The target is a plasmid stabilization system protein from Paracoccaceae. The site is a mostly helical surface of mixed hydrophobic, polar and charged side chains, together with the nearby N-terminus, and the binder is a nanobody. Every structure and outcome here is computed, and none is measured.

Target sequence: MPVRLTPRARQDLTGIWEHGAAEWGEARANAYLRALAHLFNLIAEFPEMSPLRSEFTPPVRLHPHGAHLVVHLEDTAGVLVLRVISNRQDLLAALDV

Starting nanobody: QVQLVESGGGSVQAGGSLRLSCAASGSRYIFNHWGWYRQAPGKQRELVAAINSNGITYYADFVKGRFTISRDNAKNTVYLQMNSLKPEDTAVYYCKAAYSKGLLSSDSESYWGQGTQVTVSS

Co-folded model of the target and the binder:
């Protein structure tokens, strides 16, 4: 299945890279983003690997990676990544539900 | 024509072990994404484990610690080592293989095996 990212998810990734580059340097920040991209490809082939959370509307799937959660859903076009948010954030507030 | 053939299924007593294999033939590619699903009678098919060529793995919560997914790229084959088997693991196990050309590729090719039966007696 194809992988698509919302504009907000792309902004999330930019922020993750900027923070990581400042904290650990560009090489480690780049490696972290590459690992996320490989995870997105795996999710696209096996979206069931992420637990479904029906308390959200629409229901979304969450997958942990490092200090973050990948928030995604599936539609007829494939897998859509909605957000990549901090594990410490209030999930309901972060998703603006 | 691409074919995925599972093997290694069978009957075991609870607490036993089995090793499943799924070999691809006829592919122009070494597959870079592999998964095992299972389906018990009257239940929906469920993902058991997945692995990609970069070493990222996934295990369903109910099988963590008992099963290990691994791959052999030279043989274009995926394995599922199943230890400490329980009667609730009884199901037909299917492999899925996929090839994606690059990171965040919009297209991939995927294939399913025909399944292998695993039966765990109490």
């Amino acid at each position: 299945m194809p992988v698509r990212l919302t504009p907000r998810a792309r902004q999330d990734l930019t922020g993750i890279w900027e923070h990581g580059a400042a904290e650990w340097g560009e090489a480690r920040a780049n490696a972290y983003l590459r690992a996320l991209a490989h995870l997105f490809n795996l999710i696209a082939e096996f979206p069931e690997m992420s637990p479904l959370r029906s308390e959200f509307t629409p229901p979304v799937r969450l997958h942990p990676h490092g200090a973050h959660l990948v928030v995604h859903l599936e539609d007829t076009a494939g897998v859509l990544v909605l957000r990549v948010i901090s594990n410490r954030q209030d999930l309901l507030a972060a998703l603006d539900v | 024509q691409v074919q995925l053939v599972e093997s290694g299924g069978g009957s075991v007593q609870a607490g036993g072990s089995l090793r499943l294999s799924c070999a691809a033939s006829g592919s122009r590619y070494i597959f870079n994404h592999w998964g095992w699903y299972r389906q018990a009678p009257g239940k929906q098919r469920e993902l058991v484990a997945a692995i990609n060529s970069n070493g990222i793995t996934y295990y369903a919560d109910f099988v963590k610690g008992r099963f290990t997914i691994s791959r052999d790229n030279a043989k274009n084959t995926v394995y599922l080592q199943m230890n400490s088997l329980k009667p609730e693991d009884t199901a037909v196990y299917y492999c899925k293989a996929a090839y994606s050309k690059g990171l965040l590729s919009s297209d991939s090719e995927s294939y399913w095996g025909q399944g292998t039966q695993v039966t765990v007696s109490s």

In the starting model, binder framework residues Y37, L47 and A50 gather around target F46. From CDR2, N54, I56 and Y58 cover target H38, L39, L42 and M49, while H33 of CDR1 lies against target N41, L42 and E45. CDR3 spans the helix and the target's N-terminus. This design is the first reference, and a variant's mutations are carried forward only if it ranks above the reference of the moment.

Due to S100→Y, the predicted interaction is undermined. In CDR3, the serine only grazes target N41, whereas the tyrosine hydrogen-bonds to target E45 and the M1 backbone. However, binder H33 and S108 both lose their contacts with E45, so the ring may be competing with its neighbours.

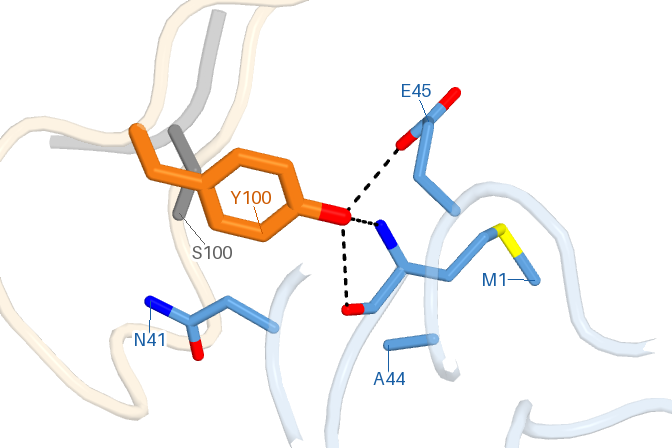
S100→Y beside target M1, N41, A44 and E45, with the old side chain gray, the new one orange and target residues blue. These views use one predicted model apiece and draw its polar contacts as dashes; the discussion ignores those that don't recur across predictions.

The S108→V mutant looks like a long step backward in the predictions. S108 in CDR3 hydrogen-bonds to target E45 and the M1 backbone, and with valine the binder cannot be placed reliably. Valine has no hydroxyl, which probably makes it a poor fit for this polar spot.

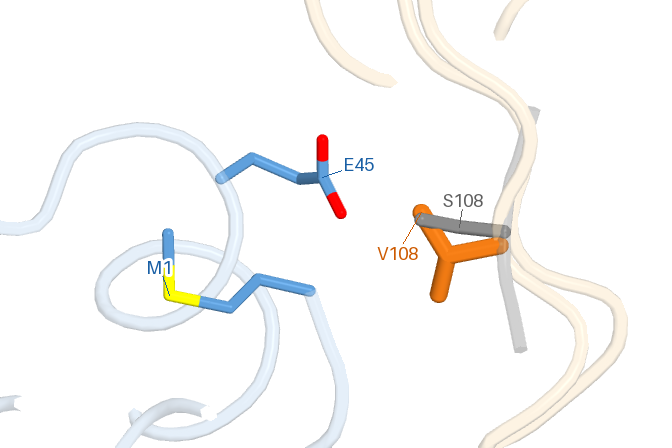
S108→V with target M1 and E45.

Incorporating Y58→P/S105→Q is expected to reduce affinity sharply. Binder Y58 rests on target M49, while S105 in CDR3 only brushes target M1 and N41. No dependable complex emerges. Proline removes the aromatic ring and may distort the CDR2 strand, but the two mutations cannot be judged separately.

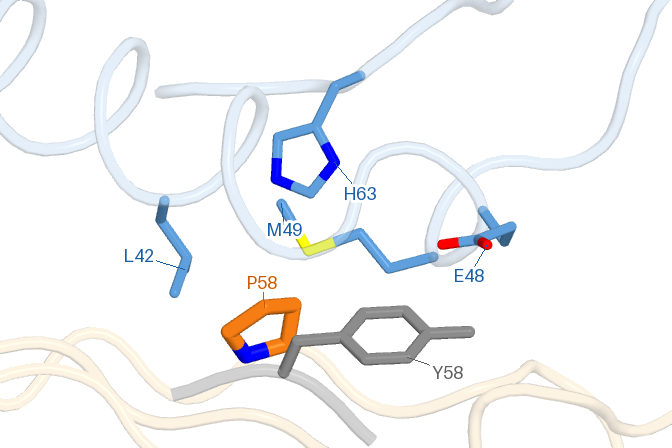
Y58→P with target L42, E48, M49 and H63.

For S106→G/S110→T, the computed verdict is a loss. In the reference's CDR3, S106 lies against target P2 and S110 skims target E45. The variant's binding geometry is uncertain, so a looser loop from glycine or crowding from threonine can only be guessed at.

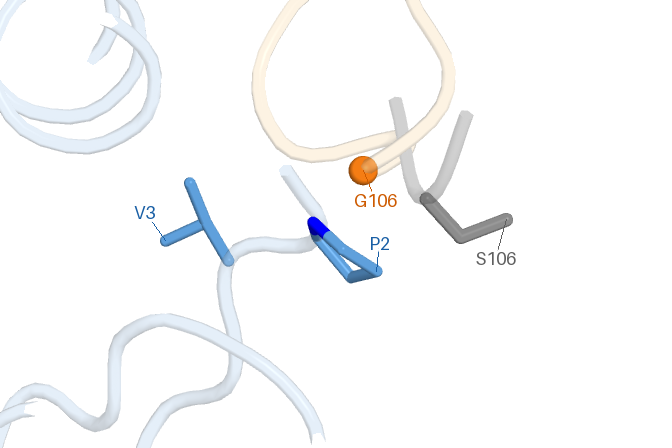
S106→G with target P2 and V3.

Next to the reference, the I56→L/S108→N variant is predicted to bind worse. Leucine keeps target L39 and L42 but gives up H38. Asparagine preserves the hydrogen bonds to target M1 and E45 and adds packing on M1, while binder L104 loses target A37. The lost packing may explain why such conservative changes carry a cost.

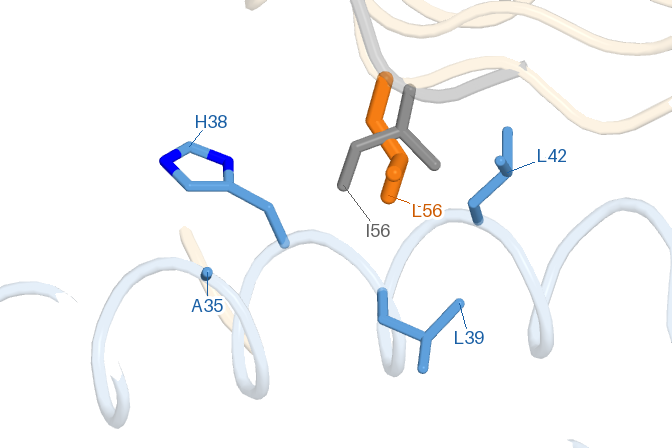
I56→L with target A35, H38, L39 and L42.

Due to N54→S/S105→L, the modelled interaction is weakened. The shorter side chain at binder position 54 still touches target H38 but no longer hydrogen-bonds to it. L105 reaches target R4, and binder N52 gains a bond to the H38 backbone, apparently without making up the difference.

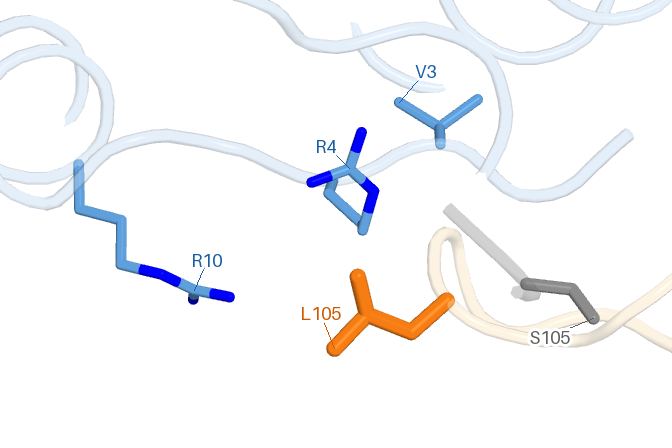
S105→L with target V3, R4 and R10, the old binder overlaid on the new pose.

The H33→P/D107→G mutant looks like a wash in the predictions. Proline keeps target L42 and E45 and trades N41 for F46, while CDR3 position 107 has no lasting contact either way. Binder N52 picks up target L42, but I56 loses target H38 and G102 loses its backbone bond to target N41. These shifts may roughly cancel, and the variant is set aside.

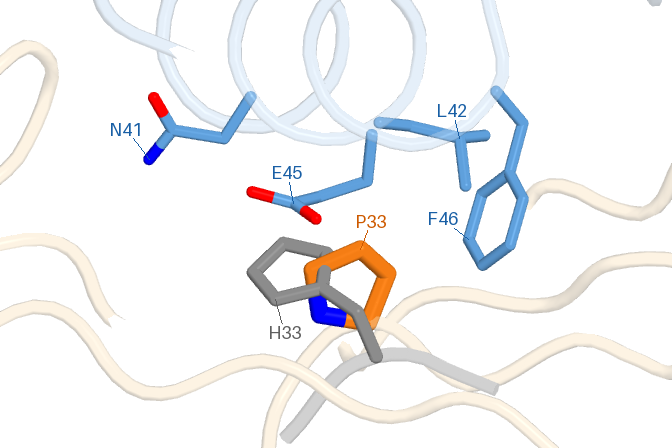
H33→P with target N41, L42, E45 and F46.

Incorporating Y29→F is predicted to reduce affinity. Y29 in CDR1 makes no consistent contact with the target, yet removing its hydroxyl leaves the binder without a reliable placement. The contacts do not explain this result.

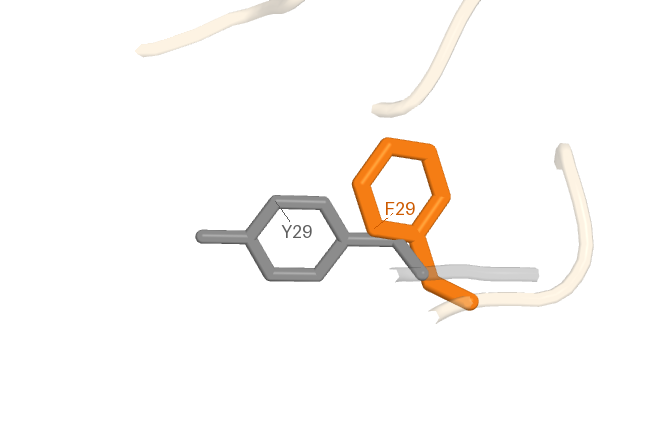
Y29→F, with no target residue close enough to draw.

For H33→S, the computed verdict is neutral. Histidine's packing on target N41, L42 and E45 gives way to glancing contact with L42 and F46, suggesting that the ring brings little net benefit. The starting design remains the reference.

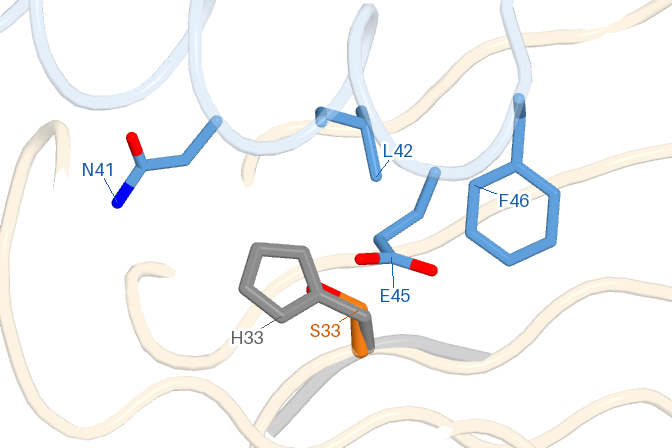
H33→S with target N41, L42, E45 and F46.

Compared with the reference, the H33→N/S100→Y variant is predicted to bind better. N33 packs only on target L42, while Y100 lies across target N41, A44 and E45 and hydrogen-bonds to E45 and the M1 backbone. Binder N52 gains target L42 and a bond to the H38 backbone, and L104 gains target L5. In exchange, binder I56 loses H38, and K96 and S108 lose their bonds to E45. Since the tyrosine alone is unfavorable, its effect depends on position 33, where the smaller asparagine plausibly makes room for it. Both mutations enter the reference.

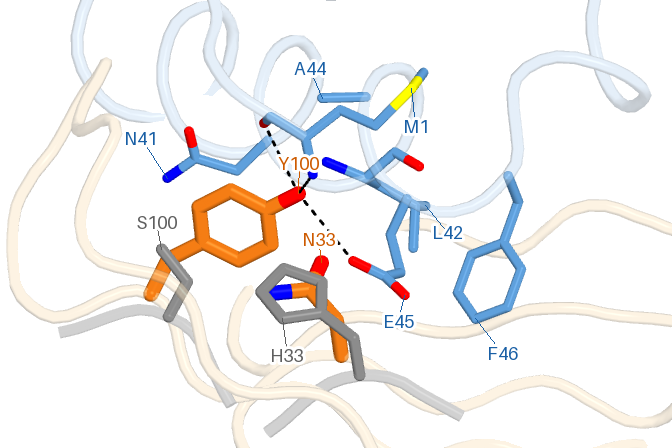
H33→N/S100→Y with target M1, N41, L42, A44, E45 and F46.

Due to I56→R/S105→G, the predicted interaction is severely undermined. Binder I56 sits on target L39 and L42, while S105 only skims the target's first residues and N41. The variant finds no convincing pose. A charge against the leucines is a likely problem, though glycine may also loosen CDR3.

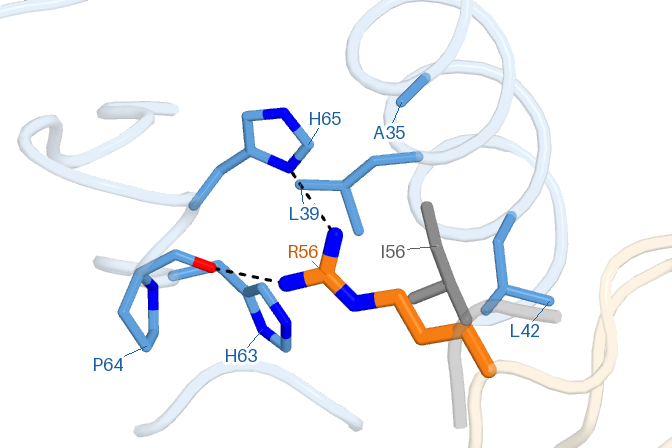
I56→R with target A35, L39, L42, H63, P64 and H65.

As modelled, the Y58→R/G102→L mutant looks like a major step backward. In the reference, Y58 covers target M49 and the G102 backbone bonds to target N41. The variant has no trustworthy placement. Arginine may be a poor partner for methionine, and leucine may not tolerate the loop shape that glycine allows.

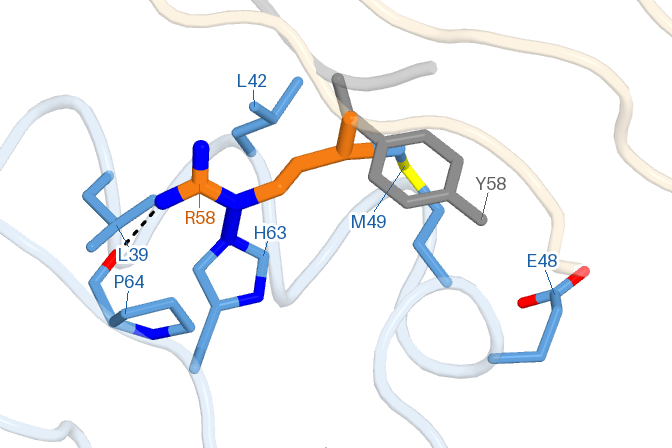
Y58→R with target L39, L42, E48, M49, H63 and P64.

Incorporating S53→K/N54→K is expected to reduce affinity greatly. In CDR2, position 53 still has no steady contact and position 54 still touches target H38. Elsewhere, binder N33 gains a bond to the target N41 backbone, but G102 loses its bond to N41, and Y100 loses target A44 and its bond to M1. The adjacent positive charges may shift the binder enough to disturb CDR3.

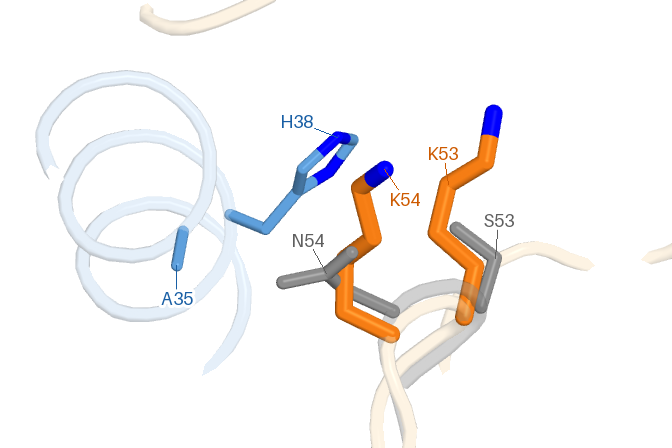
S53→K/N54→K with target A35 and H38.

For S108→D, the computed verdict is a loss. In this reference the serine only grazes target M1. Aspartate bonds to the M1 backbone but puts a negative charge near target E45, and binder Y100 loses target A44. Repulsion probably outweighs the new bond.

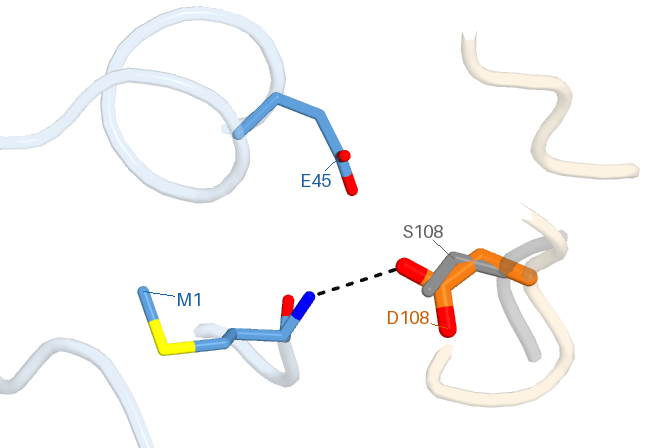
S108→D with target M1 and E45.

Next to the reference, the I51→Y variant is predicted to bind better. Either side chain at this CDR2 position makes only marginal contact with target L42. Binder K96 regains its bond to the target E45 backbone, while Y100 and L104 lose target A44 and L5, respectively. The benefit seems indirect, and the contacts do not settle its cause. Y51 is carried forward.

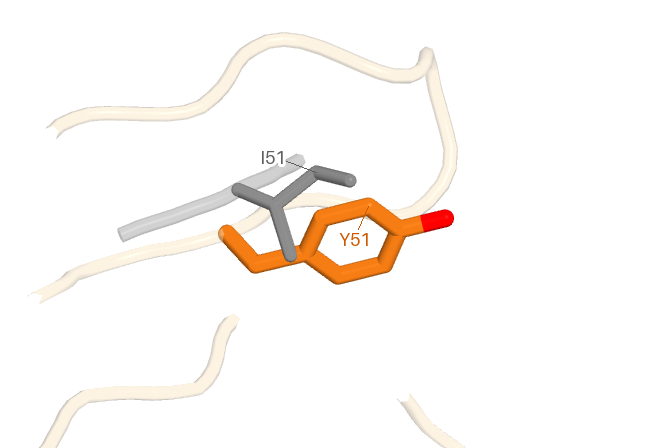
I51→Y, with no target residue close enough to draw.

Due to I56→G/Y58→G, the modelled interaction is badly undermined. These binder side chains cover target H38, L39, L42 and M49, and without them no reliable complex forms in the model. The likely cause is lost hydrophobic packing, perhaps compounded by a more flexible CDR2.

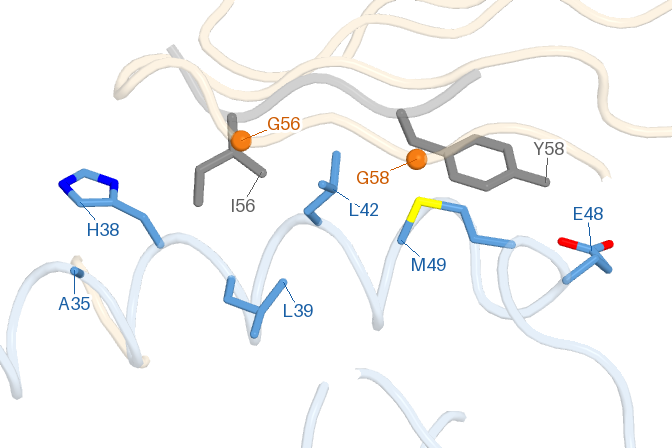
I56→G/Y58→G with target A35, H38, L39, L42, E48 and M49.

The S106→T/D107→E mutant looks like an improvement in the predictions. T106 touches target P2 more lightly than serine does, and E107 now brushes it too. Binder S110 gains a hydrogen bond to target E45, which suggests a small rearrangement of CDR3. Neither mutation can be credited alone, and both are kept.

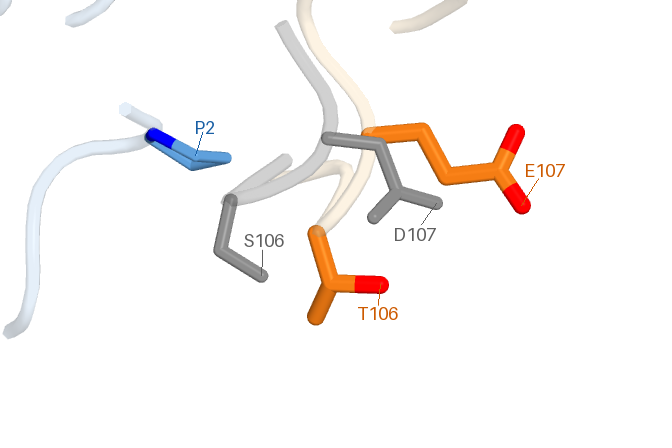
S106→T/D107→E with target P2.

The best design overall carries H33→N/I51→Y/S100→Y/S106→T/D107→E. It ranks far above the start, and its interface is predicted with confidence.

Final nanobody: QVQLVESGGGSVQAGGSLRLSCAASGSRYIFNNWGWYRQAPGKQRELVAAYNSNGITYYADFVKGRFTISRDNAKNTVYLQMNSLKPEDTAVYYCKAAYYKGLLSTESESYWGQGTQVTVSS

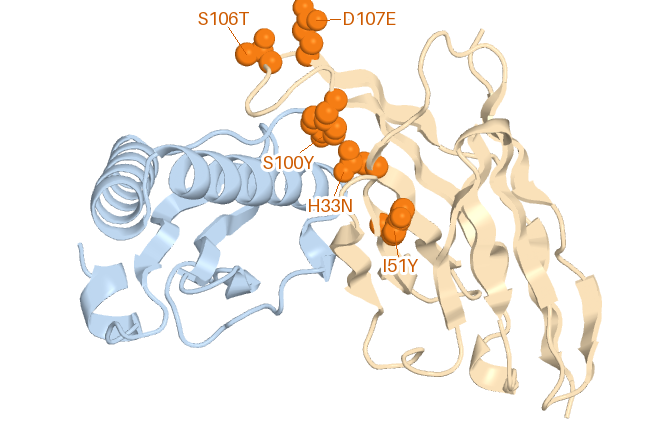
The final complex, with the target pale blue, the binder pale orange and side chains that differ from the start as orange spheres.

The predictions favor a binder that covers the target's hydrophobic patch with nonpolar side chains: I56 on target L39 and L42, aromatic Y58 on target M49, and Y37, L47 and A50 around target F46. Binder L103 and L104 extend that cover to target A37 and F40, although these leucines and the framework positions are untested by mutation.

Around target E45 and M1, the predictions favor hydrogen-bond donors and a complementary charge. Binder K96 forms a salt bridge with E45, and Y100, S108 and S110 supply hydroxyls. Y100 is favored alongside the smaller N33 but not alongside H33. Binder N52 and the G102 backbone add bonds to target H38 and N41, respectively. Y51 and the T106/E107 pair are also favored, despite little direct contact.

The predictions argue against valine or aspartate at binder position 108 and phenylalanine at 29. With the caution that these come from paired mutations, they also argue against stripping or charging positions 56 and 58, adding bulk at 102, and placing lysines at both 53 and 54.